Substitutions in a minibinder against Spo0E like sporulation regulatory protein

The target is Spo0E like sporulation regulatory protein.

Target sequence: MYYNFTSNIMGKGSFSIEMEMGQLHNKIEHKKKELMQLVARHGLGHNKVLLFSRDLDILINKFMNIKDKVYK

Starting binder: QEFDGYEGFAIFLAFIRKVIRRFQNSPDSGKSAEEYADILKEEAKEIIDEIVKRMRKKGKSDESIREEVEFFYDFVEMLVEQIKKRKKQ

The predicted pose of the binder on its target:
Amino acid sequence: MYYNFTSNIMGKGSFSIEMEMGQLHNKIEHKKKELMQLVARHGLGHNKVLLFSRDLDILINKFMNIKDKVYK
Amino acid sequence: QEFDGYEGFAIFLAFIRKVIRRFQNSPDSGKSAEEYADILKEEAKEIIDEIVKRMRKKGKSDESIREEVEFFYDFVEMLVEQIKKRKKQ
């Protein structure tokens, strides 16, 4: 997993970056739905909800940083 | 065209974390669930209006804005339900 991100970026240029962005997009979309389900099932008092929201924010920031470098 | 920017959702998610922290830090406050729900709805409207303004400034389509706003308000409705359940409601 970690090797693929680094190798693809260096070796394949924008094609590999677009594939990585697609994978991140899909992951973020699934986690958006999962966050709603997590809140609905566990309520706002569970620490898991807050931690999940922070992890999702990290993924979003990663996606946006890559997007800014590729598409400006 | 290709990938949606998540700028609006990032702002909204920060708001969601604020709501979660408030809920966790004040479980026994004097405010009723209805008062908390009203505050949440007012704050959500302000945040969503700001996000819409930014999306329009970046040239986002009306359809894209409508879809994101629908998601935000669906999320807010669910948060209202959770606040009302916080005691038994």

Every statement about binding comes from a predicted interface, so structures and outcomes alike are computed, not measured.

1. With the starting binder as the baseline, E7D shortens binder Glu7, which lies in helix 1 against target Met64. Predicted binding is essentially unchanged, and the baseline stays. Asp7 hardly reaches Met64 and binder Glu2 leaves target Tyr71, suggesting that neither contact contributes much.

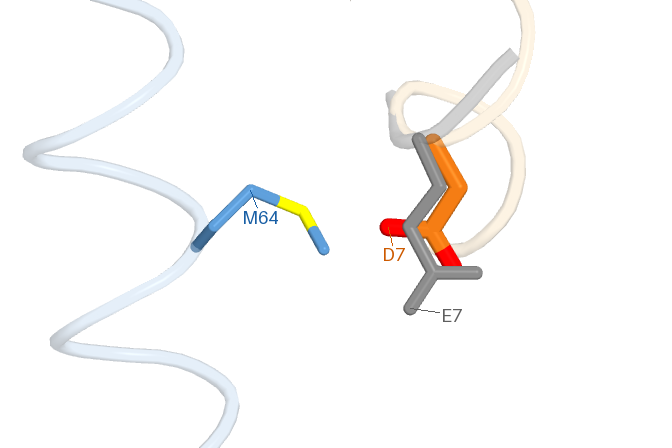
E7D beside target Met64, with the old side chain in gray, the new one in orange and the target in blue. Each close-up shows one of several predicted models, with close polar atoms joined by dashes; the description keeps to bonds found in a majority of the models.

2. Q1N/E2N/S32T/I83V changes three loop residues and one in helix 3. Of these, Glu2 rests on target Tyr71 and Ile83 grazes target Leu44. Predicted affinity is about the same, so none is kept. Val83 still grazes Leu44 and the others make no lasting contact, as would fit peripheral positions.

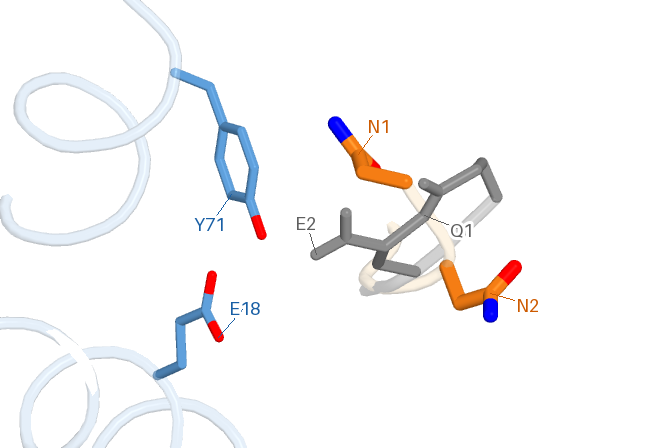
E2N and Q1N with target Glu18 and Tyr71.

3. F75M replaces a helix 3 ring that sits on target Leu35 and Met36. The substitution is computed to be neutral and is not adopted. Met75 keeps both partners and adds target Val39, so a flexible hydrophobic chain seems to cover this patch adequately.

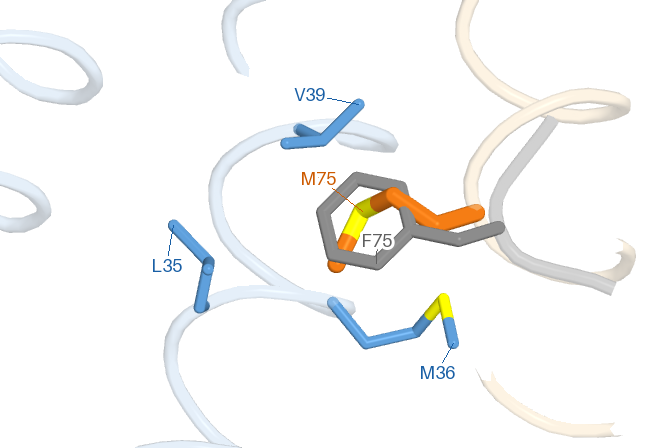
F75M with target Leu35, Met36 and Val39.

4. F3I/R17S/F71W/I83F spans the N-terminal loop and helices 1 and 3. Phe3 covers target Met21, Gly22, His25 and Phe63, while Arg17 lies along target Leu50 and Ser53 and forms a salt bridge with Asp57. Phe71 meets target Lys32 and Met36, and Ile83 grazes target Leu44. Predicted affinity is far lower, and the candidate is dropped. The binder can no longer be placed reliably, so its contacts are unknown. Losing the Phe3 ring, losing the salt bridge and adding bulk to helix 3 could each contribute.

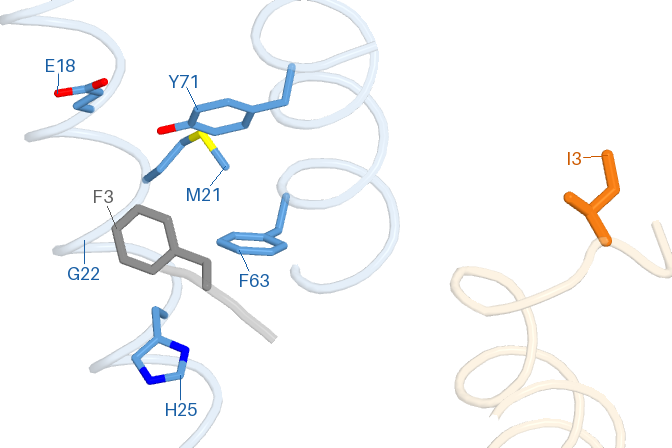
F3I, with the candidate laid onto the baseline pose, near target Met21, Gly22, His25 and Phe63.

5. I65V trims a helix 3 residue that has no stable contact with the target. Predicted binding holds level, and Ile65 stays. Val65 is also off the interface, which probably explains the tolerance.

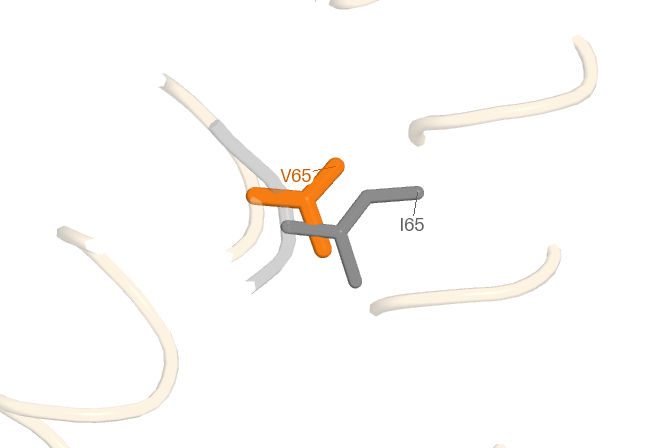
I65V, with no target residue near enough to draw.

6. F23Y adds a hydroxyl to a helix 1 ring lying against target loop residues Leu44 and Gly45. It is expected neither to help nor to hurt, and the baseline stays. Tyr23 loses Gly45 but holds Leu44, so either ring appears to serve.

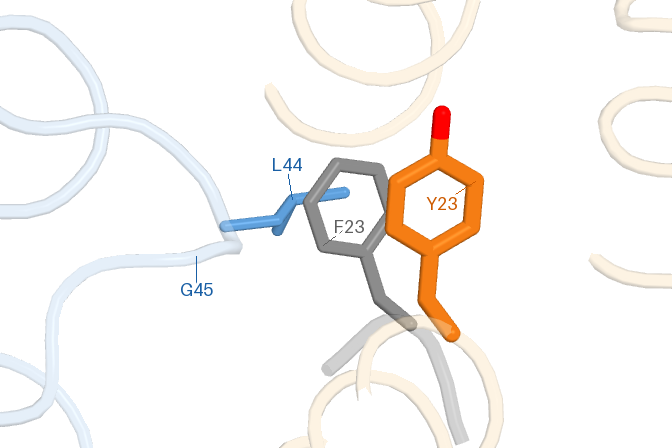
F23Y with target Leu44 and Gly45.

7. Y6R replaces a loop tyrosine that hydrogen bonds to target His25 and Glu29 and nestles against Ile28, Ile60 and Phe63. Predicted binding is reduced, so Tyr6 stays. Arg6 retains His25, Ile28 and Phe63 but loses Glu29 and Ile60, and binder Glu68 now sits near target Glu29. A charge on this largely hydrophobic patch, along with repulsion between the glutamates, may account for the loss.

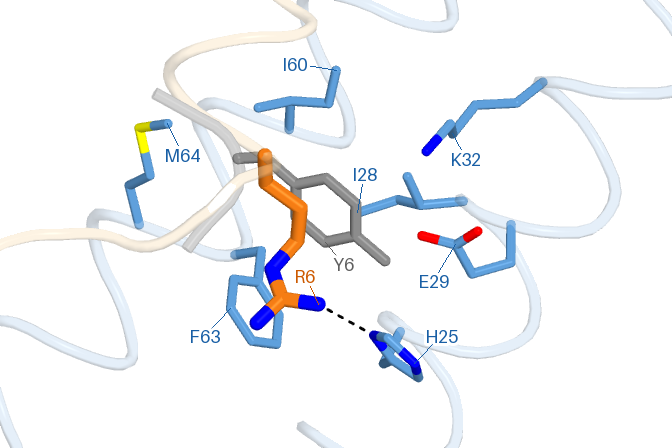
Y6R among target His25, Ile28, Glu29, Ile60 and Phe63.

8. A10Y/I20V/M78V/Q82F alters both contacting helices. In helix 1, Ala10 brushes target Ile60, and Ile20 meets target Leu44 and Leu50. In helix 3, Met78 covers target Met36, Val39 and Ala40, while Gln82 touches target Val39, Gly43 and Leu44 and hydrogen bonds to the Ala40 backbone. The set is computed to be unfavorable and is discarded. Both valines keep the old partners, and Tyr10 reaches target Asp57, Ile60 and Asn61. Phe82 loses Val39 and the backbone bond, a plausible cause that this candidate does not isolate.

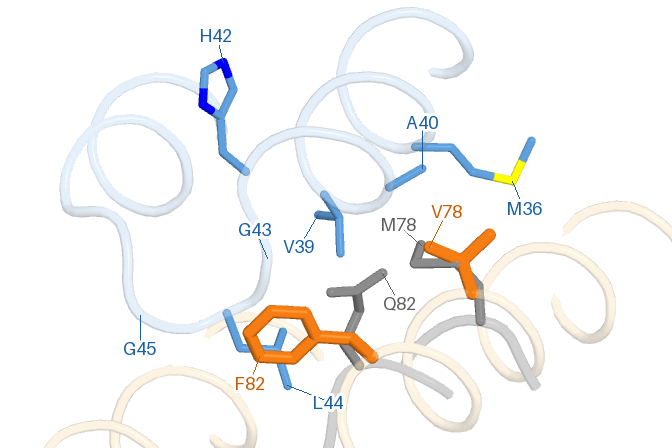
Q82F and M78V with target Met36, Val39, Ala40, Gly43 and Leu44.

9. A10K puts a long, positive side chain in helix 1, where alanine only brushes target Ile60. Predicted binding is improved, and this candidate becomes the baseline. Lys10 forms a salt bridge with target Asp57, hydrogen bonds to Asn61 and lies across Ile60 and Met64. Lysine likely suits the site because its hydrocarbon stem covers nonpolar surface while its amine reaches polar partners.

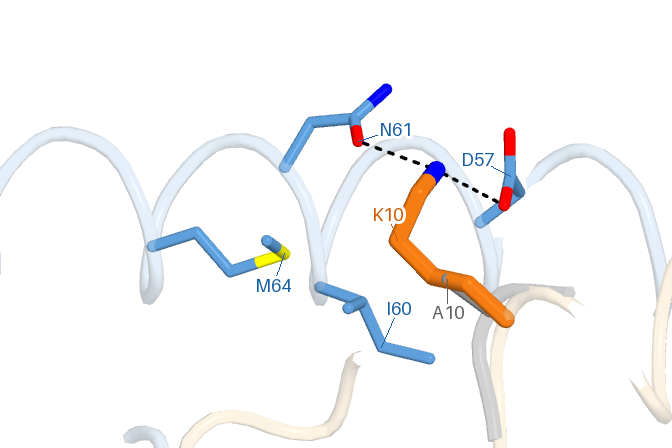
A10K with target Asp57, Ile60, Asn61 and Met64.

10. Q24F replaces the helix 1 glutamine that hydrogen bonds to the backbone of target Leu44. The substitution is expected to reduce affinity and is not kept. Phe24 leans on Leu44, while binder Phe23 loses that contact. The ring cannot supply the hydrogen bond, which is the likely cost.

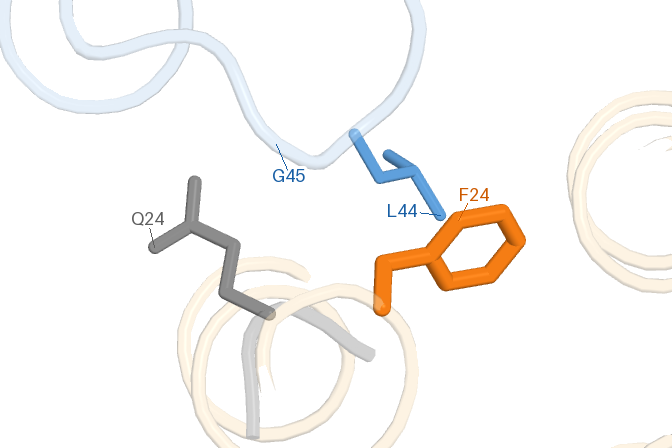
Q24F near target Leu44 and Gly45, with the old binder laid onto the new pose.

11. G5P/Y6N/S64A/M78V changes the N-terminal loop and helix 3. Gly5 skims target Met64 and Lys67, Tyr6 holds the site around target His25 and Glu29, Ser64 has no regular partner, and Met78 covers target Met36, Val39 and Ala40. Predicted affinity is little changed, so the baseline stays. Pro5 meets His25, Asn6 touches target Ile28 and hydrogen bonds to Lys32, and Val78 keeps the methionine's partners. Binder Phe3 loses most of its packing, so the new loop contacts may be compensating.

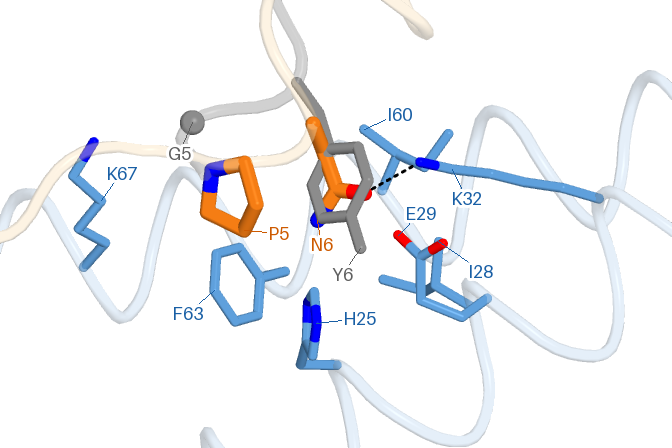
Y6N and G5P with target His25, Ile28, Glu29 and Lys32.

12. M78Y places a ring where methionine spans target Met36, Val39 and Ala40. Predicted affinity is lower, and the candidate is set aside. Tyr78 touches only Met36, suggesting that a large, rigid ring fits this patch less well than an aliphatic chain.

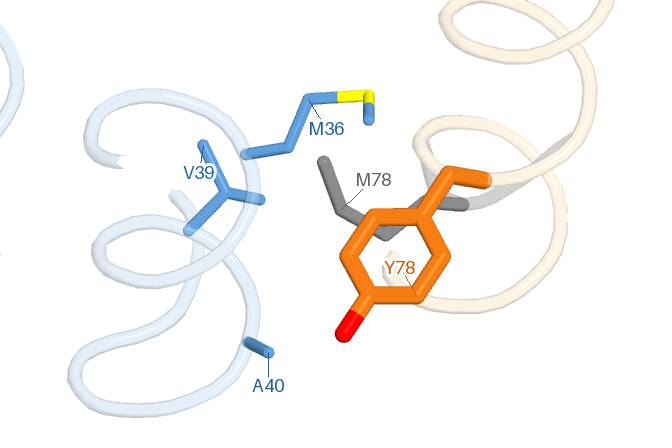
M78Y with target Met36, Val39 and Ala40.

13. Q82W enlarges Gln82, which rests against target Leu44 in the current baseline. It is computed to be strongly unfavorable and is dropped. Trp82 spreads over target Gly43, Leu44 and Gly45, while binder Gln24 loses its bond to the Leu44 backbone. The indole may crowd this loop, costing more than its extra packing returns.

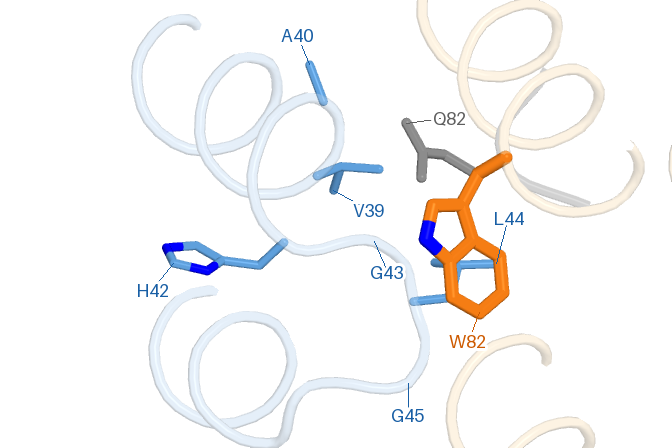
Q82W with target Gly43, Leu44 and Gly45.

14. F3Y/F9Y/K10D/F71I changes three rings and reverses a charge. Phe3 covers the patch around target Met21, and Phe9 in helix 1 meets target Lys32, Leu56 and Ile60. Lys10 pairs with target Asp57, and Phe71 lies on target Lys32 and Met36. Predicted binding is reduced, and nothing is carried forward. Tyr3 disengages, Tyr9 shifts toward target His25, Ile28 and Phe63, and Asp10 and Ile71 make only glancing contact. An acid facing Asp57 is a likely liability, though the other substitutions may share the cost.

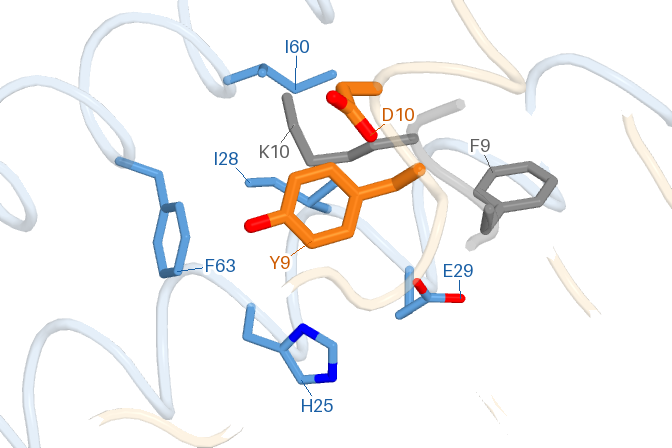
F9Y and K10D near target His25, Ile28, Ile60 and Phe63, with the old binder laid onto the new pose.

15. Q24L/L79I/V80A/K84R replaces the glutamine bonded to the target Leu44 backbone, plus three helix 3 residues, of which only Leu79 touches the target, also at Leu44. The combination is expected to hurt and is not kept. Ile79 holds Leu44, Ala80 and Arg84 stay off the interface, and Leu24 meets target Gly45 without a hydrogen bond. As with Q24F, the missing amide is a probable factor.

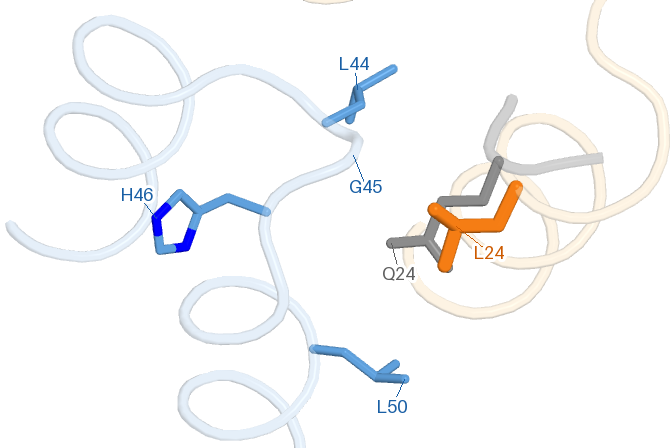
Q24L with target Leu44, Gly45, His46 and Leu50.

16. G5M adds a side chain to the loop glycine that skims target Met64 and Lys67. Predicted affinity is lower, so Gly5 stays. Met5 settles on target His25, while binder Phe3 moves from target His25 and Phe63 toward Lys67 and Tyr71. Phe3 also loses packing in candidate 11 without a net penalty, so these contacts do not fully explain the result.

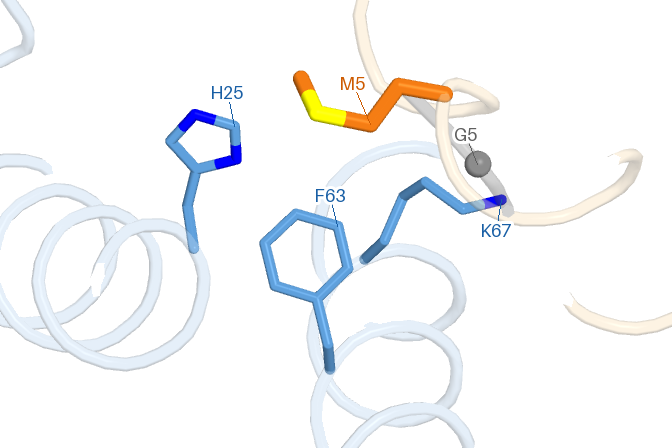
G5M with target His25, Phe63 and Lys67.

17. L13A/F23V/D74E/M78E shrinks two helix 1 residues and places two glutamates in helix 3. Leu13 sits on target Ser53, Leu56 and Asp57, and Phe23 on target Leu44. Asp74 grazes target Met36, which Met78 also covers. The candidate is computed to be unfavorable and is discarded. Val23 and Glu78 keep the old partners and Glu74 reaches Met36, but Ala13 nearly loses touch, and binder Lys10 loses its salt bridge. Looser helix 1 packing or acids on a hydrophobic patch could be responsible.

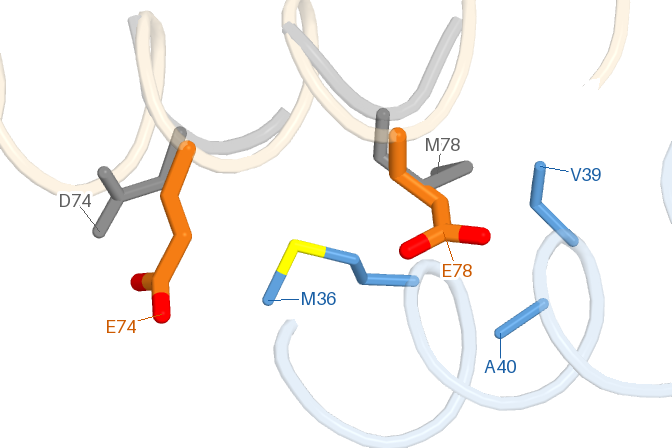
M78E and D74E with target Met36, Val39 and Ala40.

18. F9Y alone adds a hydroxyl to the ring lying among target Lys32, Leu56 and Ile60. Predicted binding is effectively unchanged, and Phe9 stays. Tyr9 keeps the same partners, so this substitution by itself is unlikely to explain candidate 14.

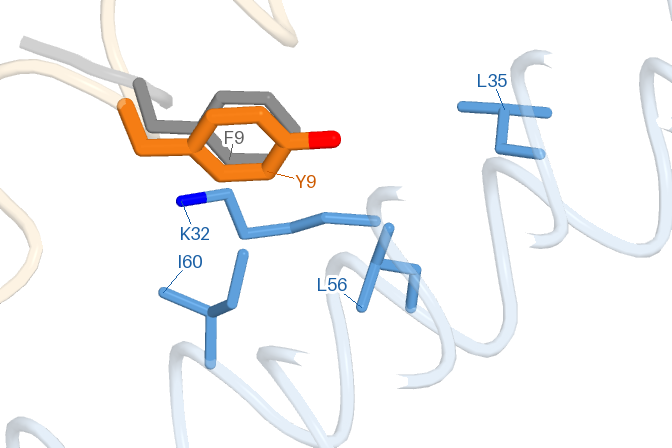
F9Y with target Lys32, Leu35, Leu56 and Ile60.

19. R21Y/F23Y/S32T/M78V removes a helix 1 arginine that lies near target Arg54. Among the others, Phe23 touches target Leu44, Ser32 is off the interface, and Met78 covers target Met36, Val39 and Ala40. Predicted affinity is higher, and the whole set enters the baseline. Tyr21 and Thr32 have no lasting target contact, Tyr23 adds target Gly45, and Val78 keeps the same patch. Relief of repulsion from Arg54 is a reasonable inference, since the other substitutions each appear in neutral candidates, but R21Y is never tested alone.

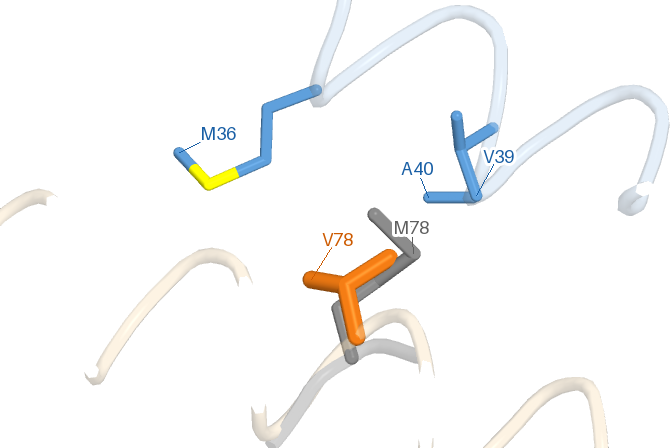
M78V with target Met36, Val39 and Ala40.

The design with the best predicted binding carries A10K/R21Y/F23Y/S32T/M78V: QEFDGYEGFKIFLAFIRKVIYRYQNSPDSGKTAEEYADILKEEAKEIIDEIVKRMRKKGKSDESIREEVEFFYDFVEVLVEQIKKRKKQ

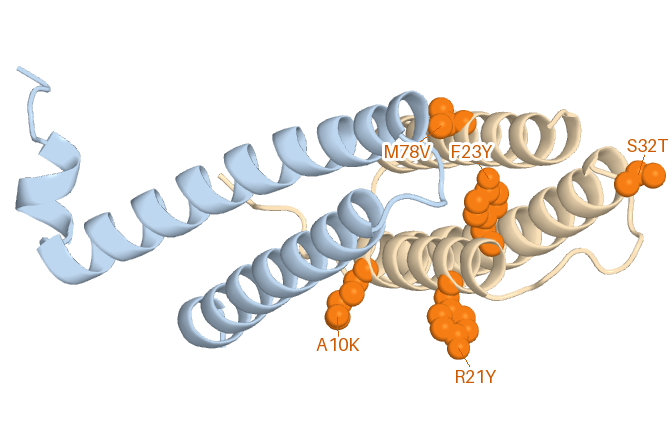
The final complex, with the target in pale blue, the binder in pale orange and the side chains that differ from the start as orange spheres.

The predictions favor a hydrophobic binder face edged with well-placed polar groups. In helix 1, that means lysine at position 10, joining Arg17 at target Asp57, and glutamine at 24 to bond with the target Leu44 backbone. Phenylalanine or tyrosine serves at 9 and 23, with Leu13 and Ile20 packing between them, and an uncharged residue appears preferable at 21. In helix 3, the favored pattern is Phe71, phenylalanine or methionine at 75, valine or methionine at 78, Leu79 and Gln82, together covering the target from Lys32 to Leu44. Binder Phe3 and Tyr6 cover the region around target His25 and Phe63, although another loop arrangement is tolerated. Support for the residues at 3, 13, 17, 20, 21, 71 and 79 comes only from contacts and combined substitutions.

The predictions disfavor methionine at binder position 5, arginine at 6, hydrophobic replacements at 24, bulky rings at 78 and 82, and probably an acid at 10.